# Mutating a minibinder against an Enterococcus YopX family protein

A phenylalanine stands out on one strand of the target, a YopX family protein from Enterococcus, offering an aromatic ring in a site lined with aliphatic and charged residues. A 63-residue minibinder meets this site with strands, loops and helices. All structures and binding changes here are computed, and none is measured.

Target sequence: MVPKFRGRNIETGEWVYGHLFYFDDGRHFISPTGTDVVGGYGGAPAKYRLENLVCFEITPKTLGQSTGLKDKNGVDIFEGDIVKILGSDLEESFATVVFAEGAFCVDHKNLGVEFEFLYFIDSSMDV

Starting binder: SLSLGGLPVYIISKDPDAPEEMRNQSRESKIRQLKFLLRNARERGDARAARRAAAALERLRAQ

Backbone model:
């Protein structure tokens, strides 16, 4: 299963991939689990079970969502990734993966060209 | 695997800060990249991407 979110552990700076937990005070945590949550009993509240969940607090500005797509090397693409797009004859361009205009896009920040759709190219939709 | 308009895509950095190669590109390099993006958008029939690439190319050439 591809993790839906990533963020940098606020204490170590290392990437954490997994389930996002966002709280009213603005803190963000990611649980990198494949770990079963055990700590509820018959009749125990769901809140009680979450208290046993392994989570790491992350730096909120580093939060990124999985696009559900993989690059050419089979690596999962996340929001915030910098990608290289290759053409023929050594043609190349660079872009940042962003969520904008209702979809995951590439933003060619170095060229001032924004929000080319990452997932699909459909000229019929762009009138 | 992902293909942007039929082109290979590769992750080169997980950090949101712009890599050096993105920050220090010459005007001529940017023109070449914009022409590449414009041609590719036209080939795949993406009028929105083509308009944006053409506008960016026009702005850069006017400098």
């Amino acid at each position: 299963m591809v993790p839906k979110f990533r963020g940098r552990n606020i204490e170590t700076g290392e990437w954490v991939y997994g389930h996002l937990f966002y709280f009213d005070d603005g803190r963000h945590f990611i649980s990198p689990t494949g770990t079963d949550v055990v700590g509820g009993y018959g009749g125990a509240p769901a809140k009680y079970r979450l208290e046993n969940l392994v989570c790491f607090e992350i730096t909120p500005k580093t939060l990124g969502q999985s696009t559900g797509l993989k690059d050419k090397n089979g690596v999962d693409i996340f929001e915030g990734d910098i990608v290289k797009i290759l053409g023929s004859d050594l043609e190349e361009s660079f872009a940042t993966v962003v969520f904008a205009e209702g979809a995951f896009c590439v933003d060619h920040k170095n060229l001032g060209v924004e929000f080319e759709f990452l997932y699909f190219i459909d000229s019929s939709m762009d009138v | 695997s992902l293909s942007l308009g039929g082109l290979p895509v590769y992750i080169i950095s997980k950090d949101p800060d712009a890599p050096e190669e993105m920050r220090n590109q010459s005007r001529e390099s940017k023109i070449r990249q914009l022409k590449f993006l414009l041609r590719n958008a036209r080939e795949r029939g993406d009028a929105r991407a083509a308009r944006r690439a053409a506008a960016a190319l026009e702005r850069l050439r006017a400098q």

Each variant is built on the reference, the best design so far, and compared with it. Mutated residues belong to the binder, and their contact partners to the target.

## L7W + L37T

Loop residue Leu7 rests on target Ile85 and Gly87, and Leu37, in the first helix, rests on His108. With these mutations, predicted binding would probably be severely compromised.

Trp7 adds target Ser88, but Thr37 only grazes His108 and its neighbours. Threonine may be too short for this patch, though the bulky tryptophan could also contribute.

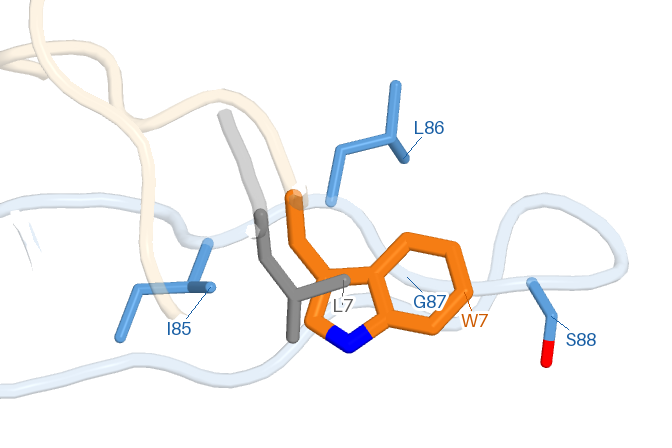
L7W beside target Ile85, Gly87 and Ser88, with the old side chain gray, the new one orange and target residues blue. Each close-up shows one of several predicted models, with close polar atoms joined by dashes; a bond that most other predictions lack is treated as absent in the text.

## L4H + L37M

Loop residue Leu4 lies against target Ile85 and Glu116, and Leu37 against His108. The computed verdict is reduced binding.

Met37 keeps His108 and reaches Val113 and Glu116, whereas His4 finds no lasting partner. Lost nonpolar packing at position 4 seems the likelier cause.

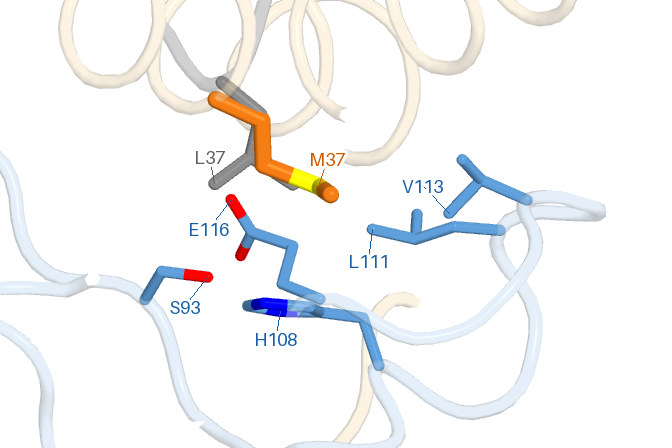
L37M with target His108, Val113 and Glu116.

## L2A + M22L

Leu2, in the first strand, touches target Leu69, Ile77 and Leu118, while loop residue Met22 covers Ile82 and Phe94. This variant's modelled binding is stronger than that of the reference, and both mutations carry forward.

Ala2 retains Leu69 and the backbone hydrogen bond to Lys70. Leu22 keeps both partners and adds Asn110, and binder Gln33 gains a hydrogen bond to the target Phe94 backbone. A closer fit around Phe94 may outweigh the packing given up at position 2.

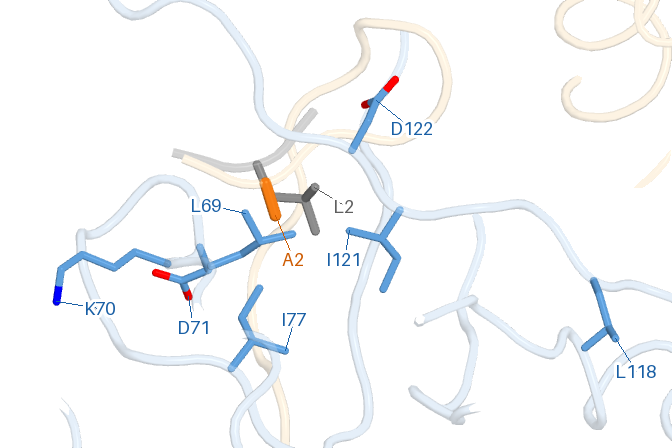
L2A with target Leu69, Lys70, Ile77 and Leu118.

## F36P + R59L

Phe36, in the first helix, spans target Gly87, Glu91, Glu92 and Ser93. Arg59, in the second, has no stable partner. The predicted outcome is a less stable complex.

Pro36 only brushes the target, Leu59 stays unengaged, and binder Arg39 loses its salt bridge to target Glu91. Proline probably both removes packing and disturbs the helix.

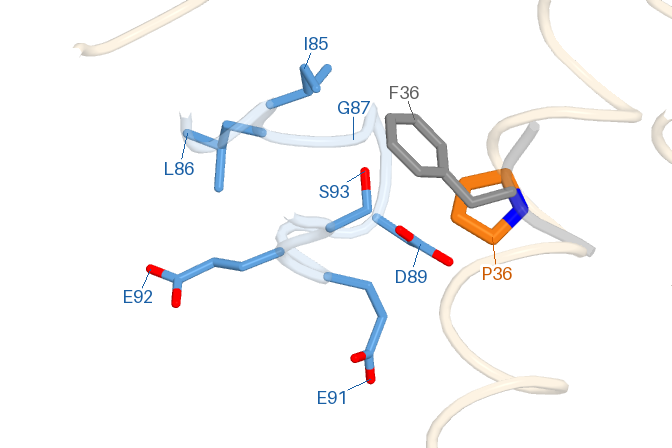
F36P with target Gly87, Glu91, Glu92 and Ser93.

## L22M + F36W

Leu22 contacts target Ile82, Phe94 and Asn110, and Phe36 covers Gly87 and Glu91 through Ser93. The model suggests this pair may make the binder far less potent than the reference.

Met22 loses Ile82, and Trp36 merely skims Ser88. The indole may be too large for the space phenylalanine fills, with the return to methionine possibly adding to the cost.

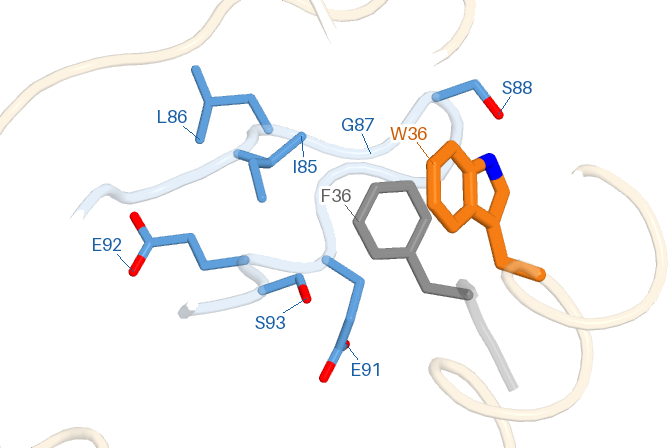
F36W with target Gly87, Ser88, Glu91 and Ser93.

## L37G + A53L

Leu37 now sits against target Ser93, His108 and Tyr119, while Ala53, in the second helix, grazes Phe117 and Tyr119. In the calculation, the pair appears to compromise binding heavily.

Leu53 reaches Val113, but Gly37 has only a faint contact with Glu116. Glycine likely leaves a gap at the interface and loosens the helix.

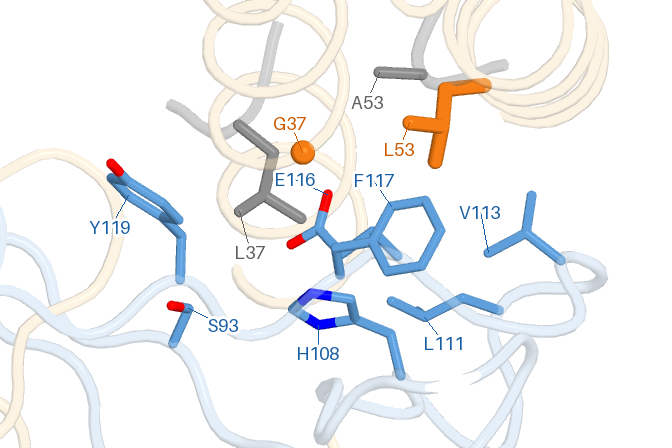
L37G + A53L with target Ser93, His108, Val113 and Tyr119.

## Y10N + P16S

Tyr10, in the second strand, touches target Lys72, Asn73 and Leu86 and pairs with the Lys84 backbone. Loop residue Pro16 skims Gly80 and Ile82. With both mutated, predicted binding would probably be about the same, so the reference stands.

Asn10 keeps Lys72 and the backbone pairing, and hydrogen bonds to Asn73. Ser16 has no regular partner. The new polar bond may offset the missing ring.

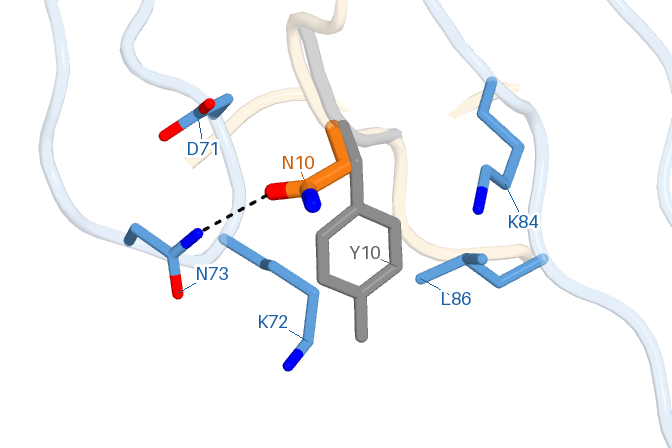
Y10N with target Lys72, Asn73, Lys84 and Leu86.

## S1A + Q33I

Terminal Ser1 hydrogen bonds to target Ser124 and Asp126. Gln33, in the first helix, bonds to Ser93 and the Phe94 backbone and leans on Leu111. The verdict is greatly reduced predicted binding.

Ala1 still bonds to both partners through its backbone, while Ile33 retains only packing on Ser93. Isoleucine's side chain cannot hydrogen bond, which plausibly explains much of the loss.

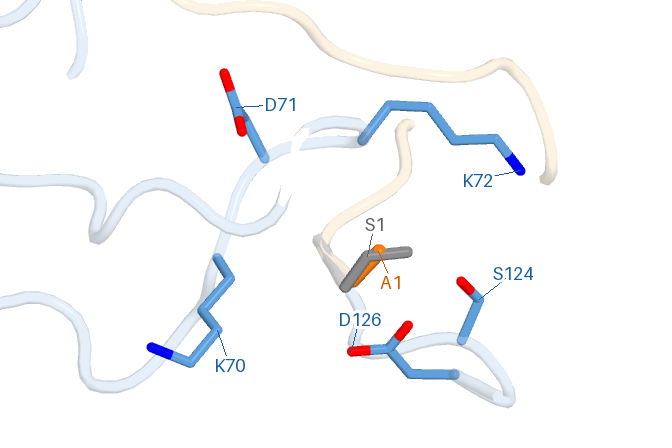
S1A with target Lys72, Ser124 and Asp126.

## A2E + L37E

Ala2 touches target Leu69 and pairs with Lys70, and Leu37 meets Ser93, His108 and Tyr119. Computed binding for this variant is far weaker than for the reference.

No reliable bound arrangement emerges, so contacts cannot explain the result. Burying carboxylates where nonpolar side chains sat, one of them near target Glu116, is a possible cause.

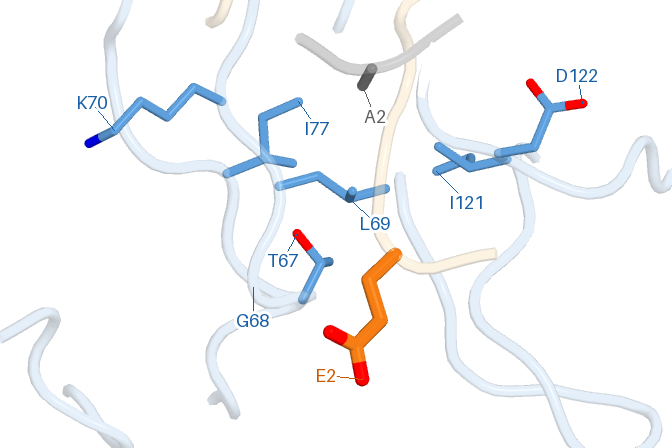
A2E overlaid on the reference pose, with target Leu69, Lys70 and Ile77.

## I12K + R52H

Strand residue Ile12 pairs with the target Ile82 backbone and lies across Ile82, Val83 and Phe94. Arg52, in the second helix, touches Phe117. The modelled outcome is an essentially unchanged complex, and neither mutation is kept.

Lys12 preserves the isoleucine's contacts, and His52 rests on Glu114. Lysine's hydrocarbon stem can apparently stand in for a nonpolar side chain here.

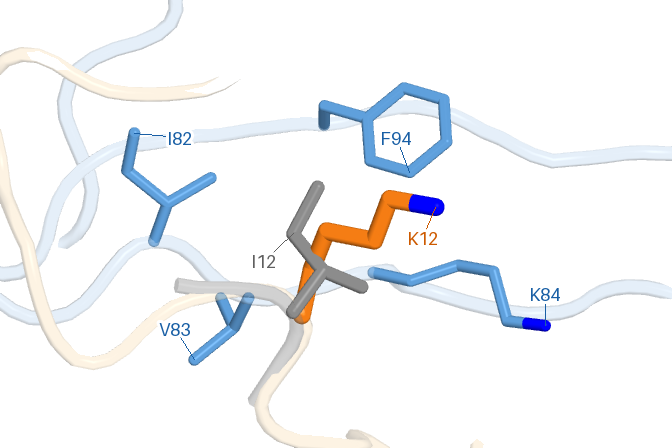
I12K with target Ile82, Val83 and Phe94.

## S1D + S13L

Ser1 bonds to target Ser124 and Asp126, and Ser13, in the second strand, pairs with and touches Ile82. By prediction, these mutations may leave the binder less potent than the reference.

Leu13 contacts Ile82 as serine does, but Asp1 loses the hydrogen bonds. Repulsion from target Asp71, Asp122 and Asp126 may loosen the terminus.

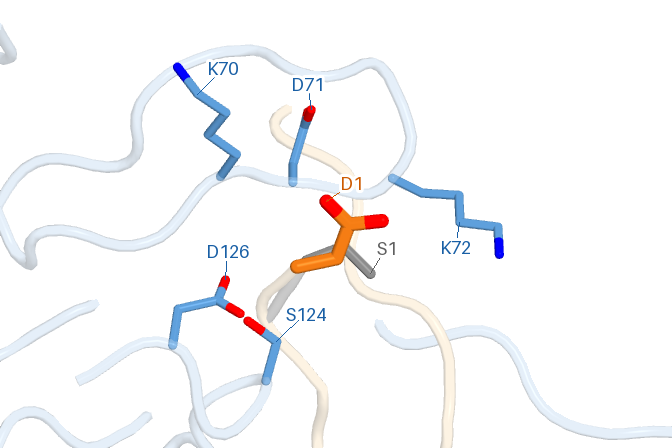
S1D with target Asp71, Ser124 and Asp126.

## L4H + G5A

Leu4 now nestles against target Ile85, Val106 and Tyr119, and its loop neighbour Gly5 grazes Asp122. As modelled, the pair appears to compromise binding.

His4 keeps Ile85 and Val106 but loses Tyr119, and Ala5 makes no persistent contact. Histidine again seems too polar for this patch, although replacing glycine could also strain the loop.

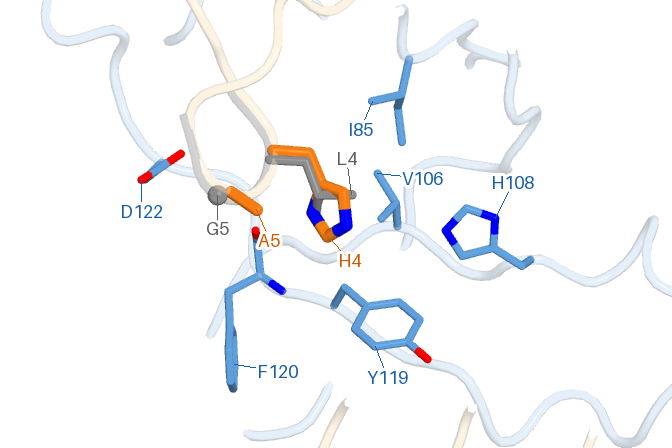
L4H + G5A with target Ile85, Val106, Tyr119 and Asp122.

## Q33N + D46L

Gln33 bonds to target Ser93 and the Phe94 backbone and touches Leu111, while loop residue Asp46 has no consistent partner. If both were mutated, computed binding would probably suffer greatly.

Asn33 holds only Leu111, and Leu46 adds no contact. An amide one methylene shorter apparently cannot reach the hydrogen bonds, which Ile33 also lacks.

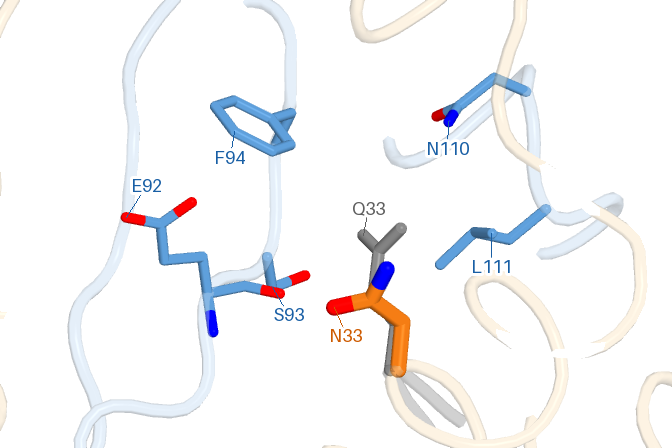
Q33N with target Ser93, Phe94 and Leu111.

## L7I + F36I

Leu7 touches target Ile85, and Phe36 lies over Gly87 and Glu91 through Ser93. The predicted verdict is sharply reduced binding.

Ile7 adds Leu86, but Ile36 keeps only Glu91, and binder Gln33 loses its bond to target Ser93. A side chain branched next to the backbone may suit neither the helix nor this surface.

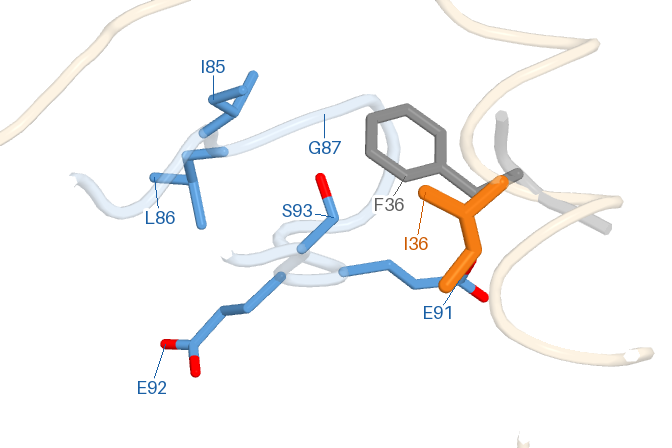
F36I with target Gly87, Glu91, Glu92 and Ser93.

## E21F + R52Q

Loop residue Glu21 has no lasting contact, and Arg52 rests on target Phe117. This variant is expected to bind more strongly than the reference, and it becomes the new reference.

Phe21 settles on target Phe94 and Gln52 on Val113, while binder Leu7 and Ala49 regain contacts with target Gly87 and Glu116, respectively. Ring-against-ring packing is a plausible source of the gain, but neither mutation is tested alone.

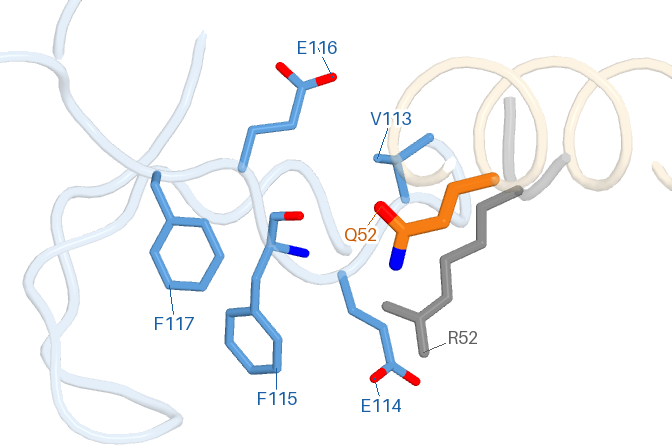
R52Q with target Val113, Glu114 and Phe117.

## S3T + K14V

Ser3, in the first strand, pairs with the target Tyr119 backbone and touches Ile121. Loop residue Lys14, near target Arg6, forms a salt bridge with Asp81 and bonds to the Asp76 backbone. The prediction is that this pair may render the binder much less potent.

Neither new residue holds a contact, and the binder shifts on the target. Losing both strand pairing and the lysine's polar bonds probably lets it slip.

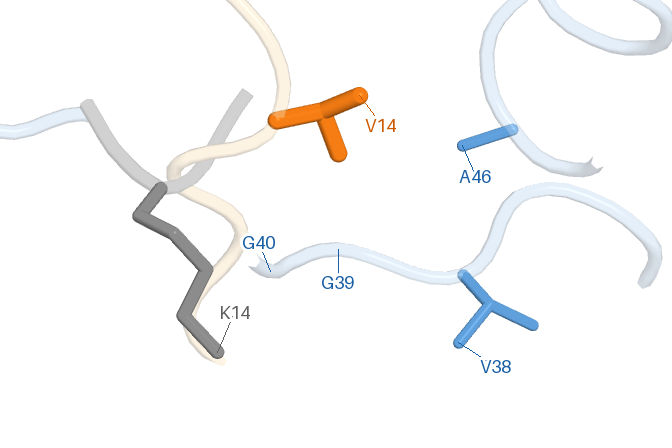
K14V with the reference binder overlaid on the variant's pose, beside target Val38, Gly39, Gly40 and Ala46.

## K14V + E58R

Lys14 engages target Asp76 and Asp81, while Glu58, in the second helix, has no regular partner. In the calculation, the pair appears to compromise binding severely.

The binder cannot be placed with confidence, so there are no new contacts to read. K14V is shared with the previous variant, which points toward the lysine without isolating it.

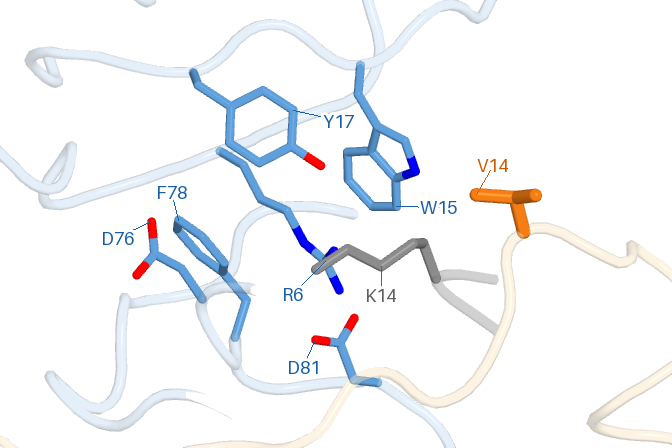
K14V overlaid on the reference pose, with target Trp15, Tyr17, Asp76 and Asp81.

## L4M + F36L

Leu4 contacts target Ile85, Val106 and Glu116, and Phe36 covers Ile85, Gly87 and Glu91 through Ser93. The computed outcome is a more stable complex, and both mutations are kept.

Met4 retains the same partners, and Leu36 holds Gly87, Glu91 and Glu92. Binder Ala2 gains target Leu118, and binder Ser3 and Gly6 add contacts with Tyr119. Binder Lys14 leaves target Arg6 and Asp76 and lies against Trp15, bonding to Tyr17. Flexible methionine may let the first strand seat better, while leucine, which branches farther out than isoleucine, may suit the helix.

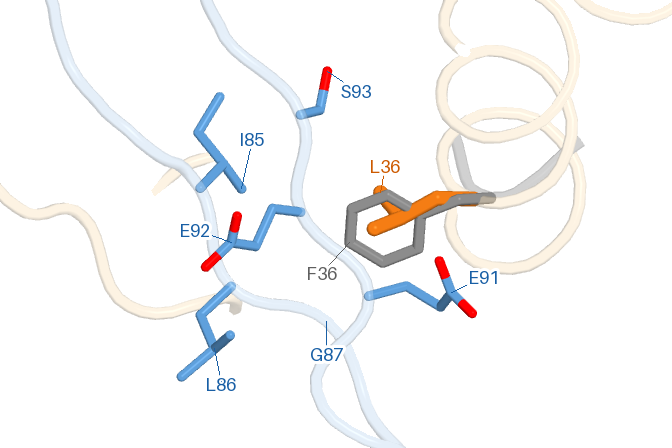
F36L with target Gly87, Glu91 and Glu92.

## The design with L2A + L4M + E21F + M22L + F36L + R52Q

This last reference is the best design overall, with a confidently modelled interface and predicted binding far better than at the start.

Final binder: SASMGGLPVYIISKDPDAPEFLRNQSRESKIRQLKLLLRNARERGDARAARQAAAALERLRAQ

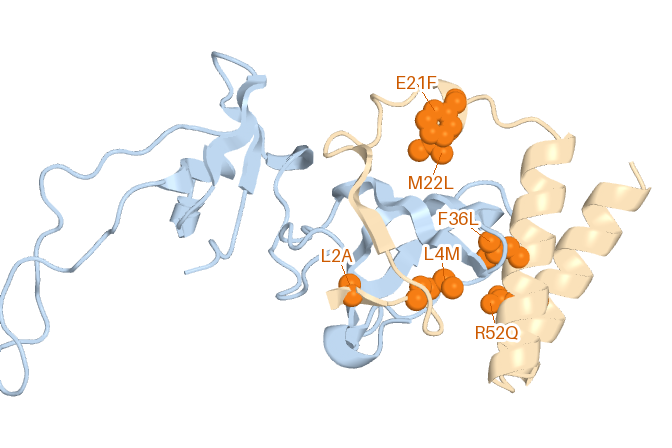
The final complex, with the target pale blue, the binder pale orange and side chains that differ from the start as orange spheres.

## What the predictions favor

Mutations come in pairs throughout, so preferences at single positions are inferences. The predicted interface rests on backbone pairing by both binder strands, which seems to tolerate Ala2, Asn10 or Lys12. Around that framework, the predictions favor nonpolar binder side chains of the right shape: methionine or leucine at 4 against target Ile85 and Val106, phenylalanine at 21 and leucine at 22 around target Phe94, leucine or phenylalanine at 36, and leucine at 37 against target His108.

They also favor keeping binder Gln33, long enough to bond to target Ser93 and Phe94, and binder Lys14, whose polar partners vary between models.

The changes to avoid in the binder, on these predictions, are aspartate at 1, histidine at 4, valine at 14, isoleucine or asparagine at 33, proline, tryptophan or isoleucine at 36, and small or acidic residues at 37.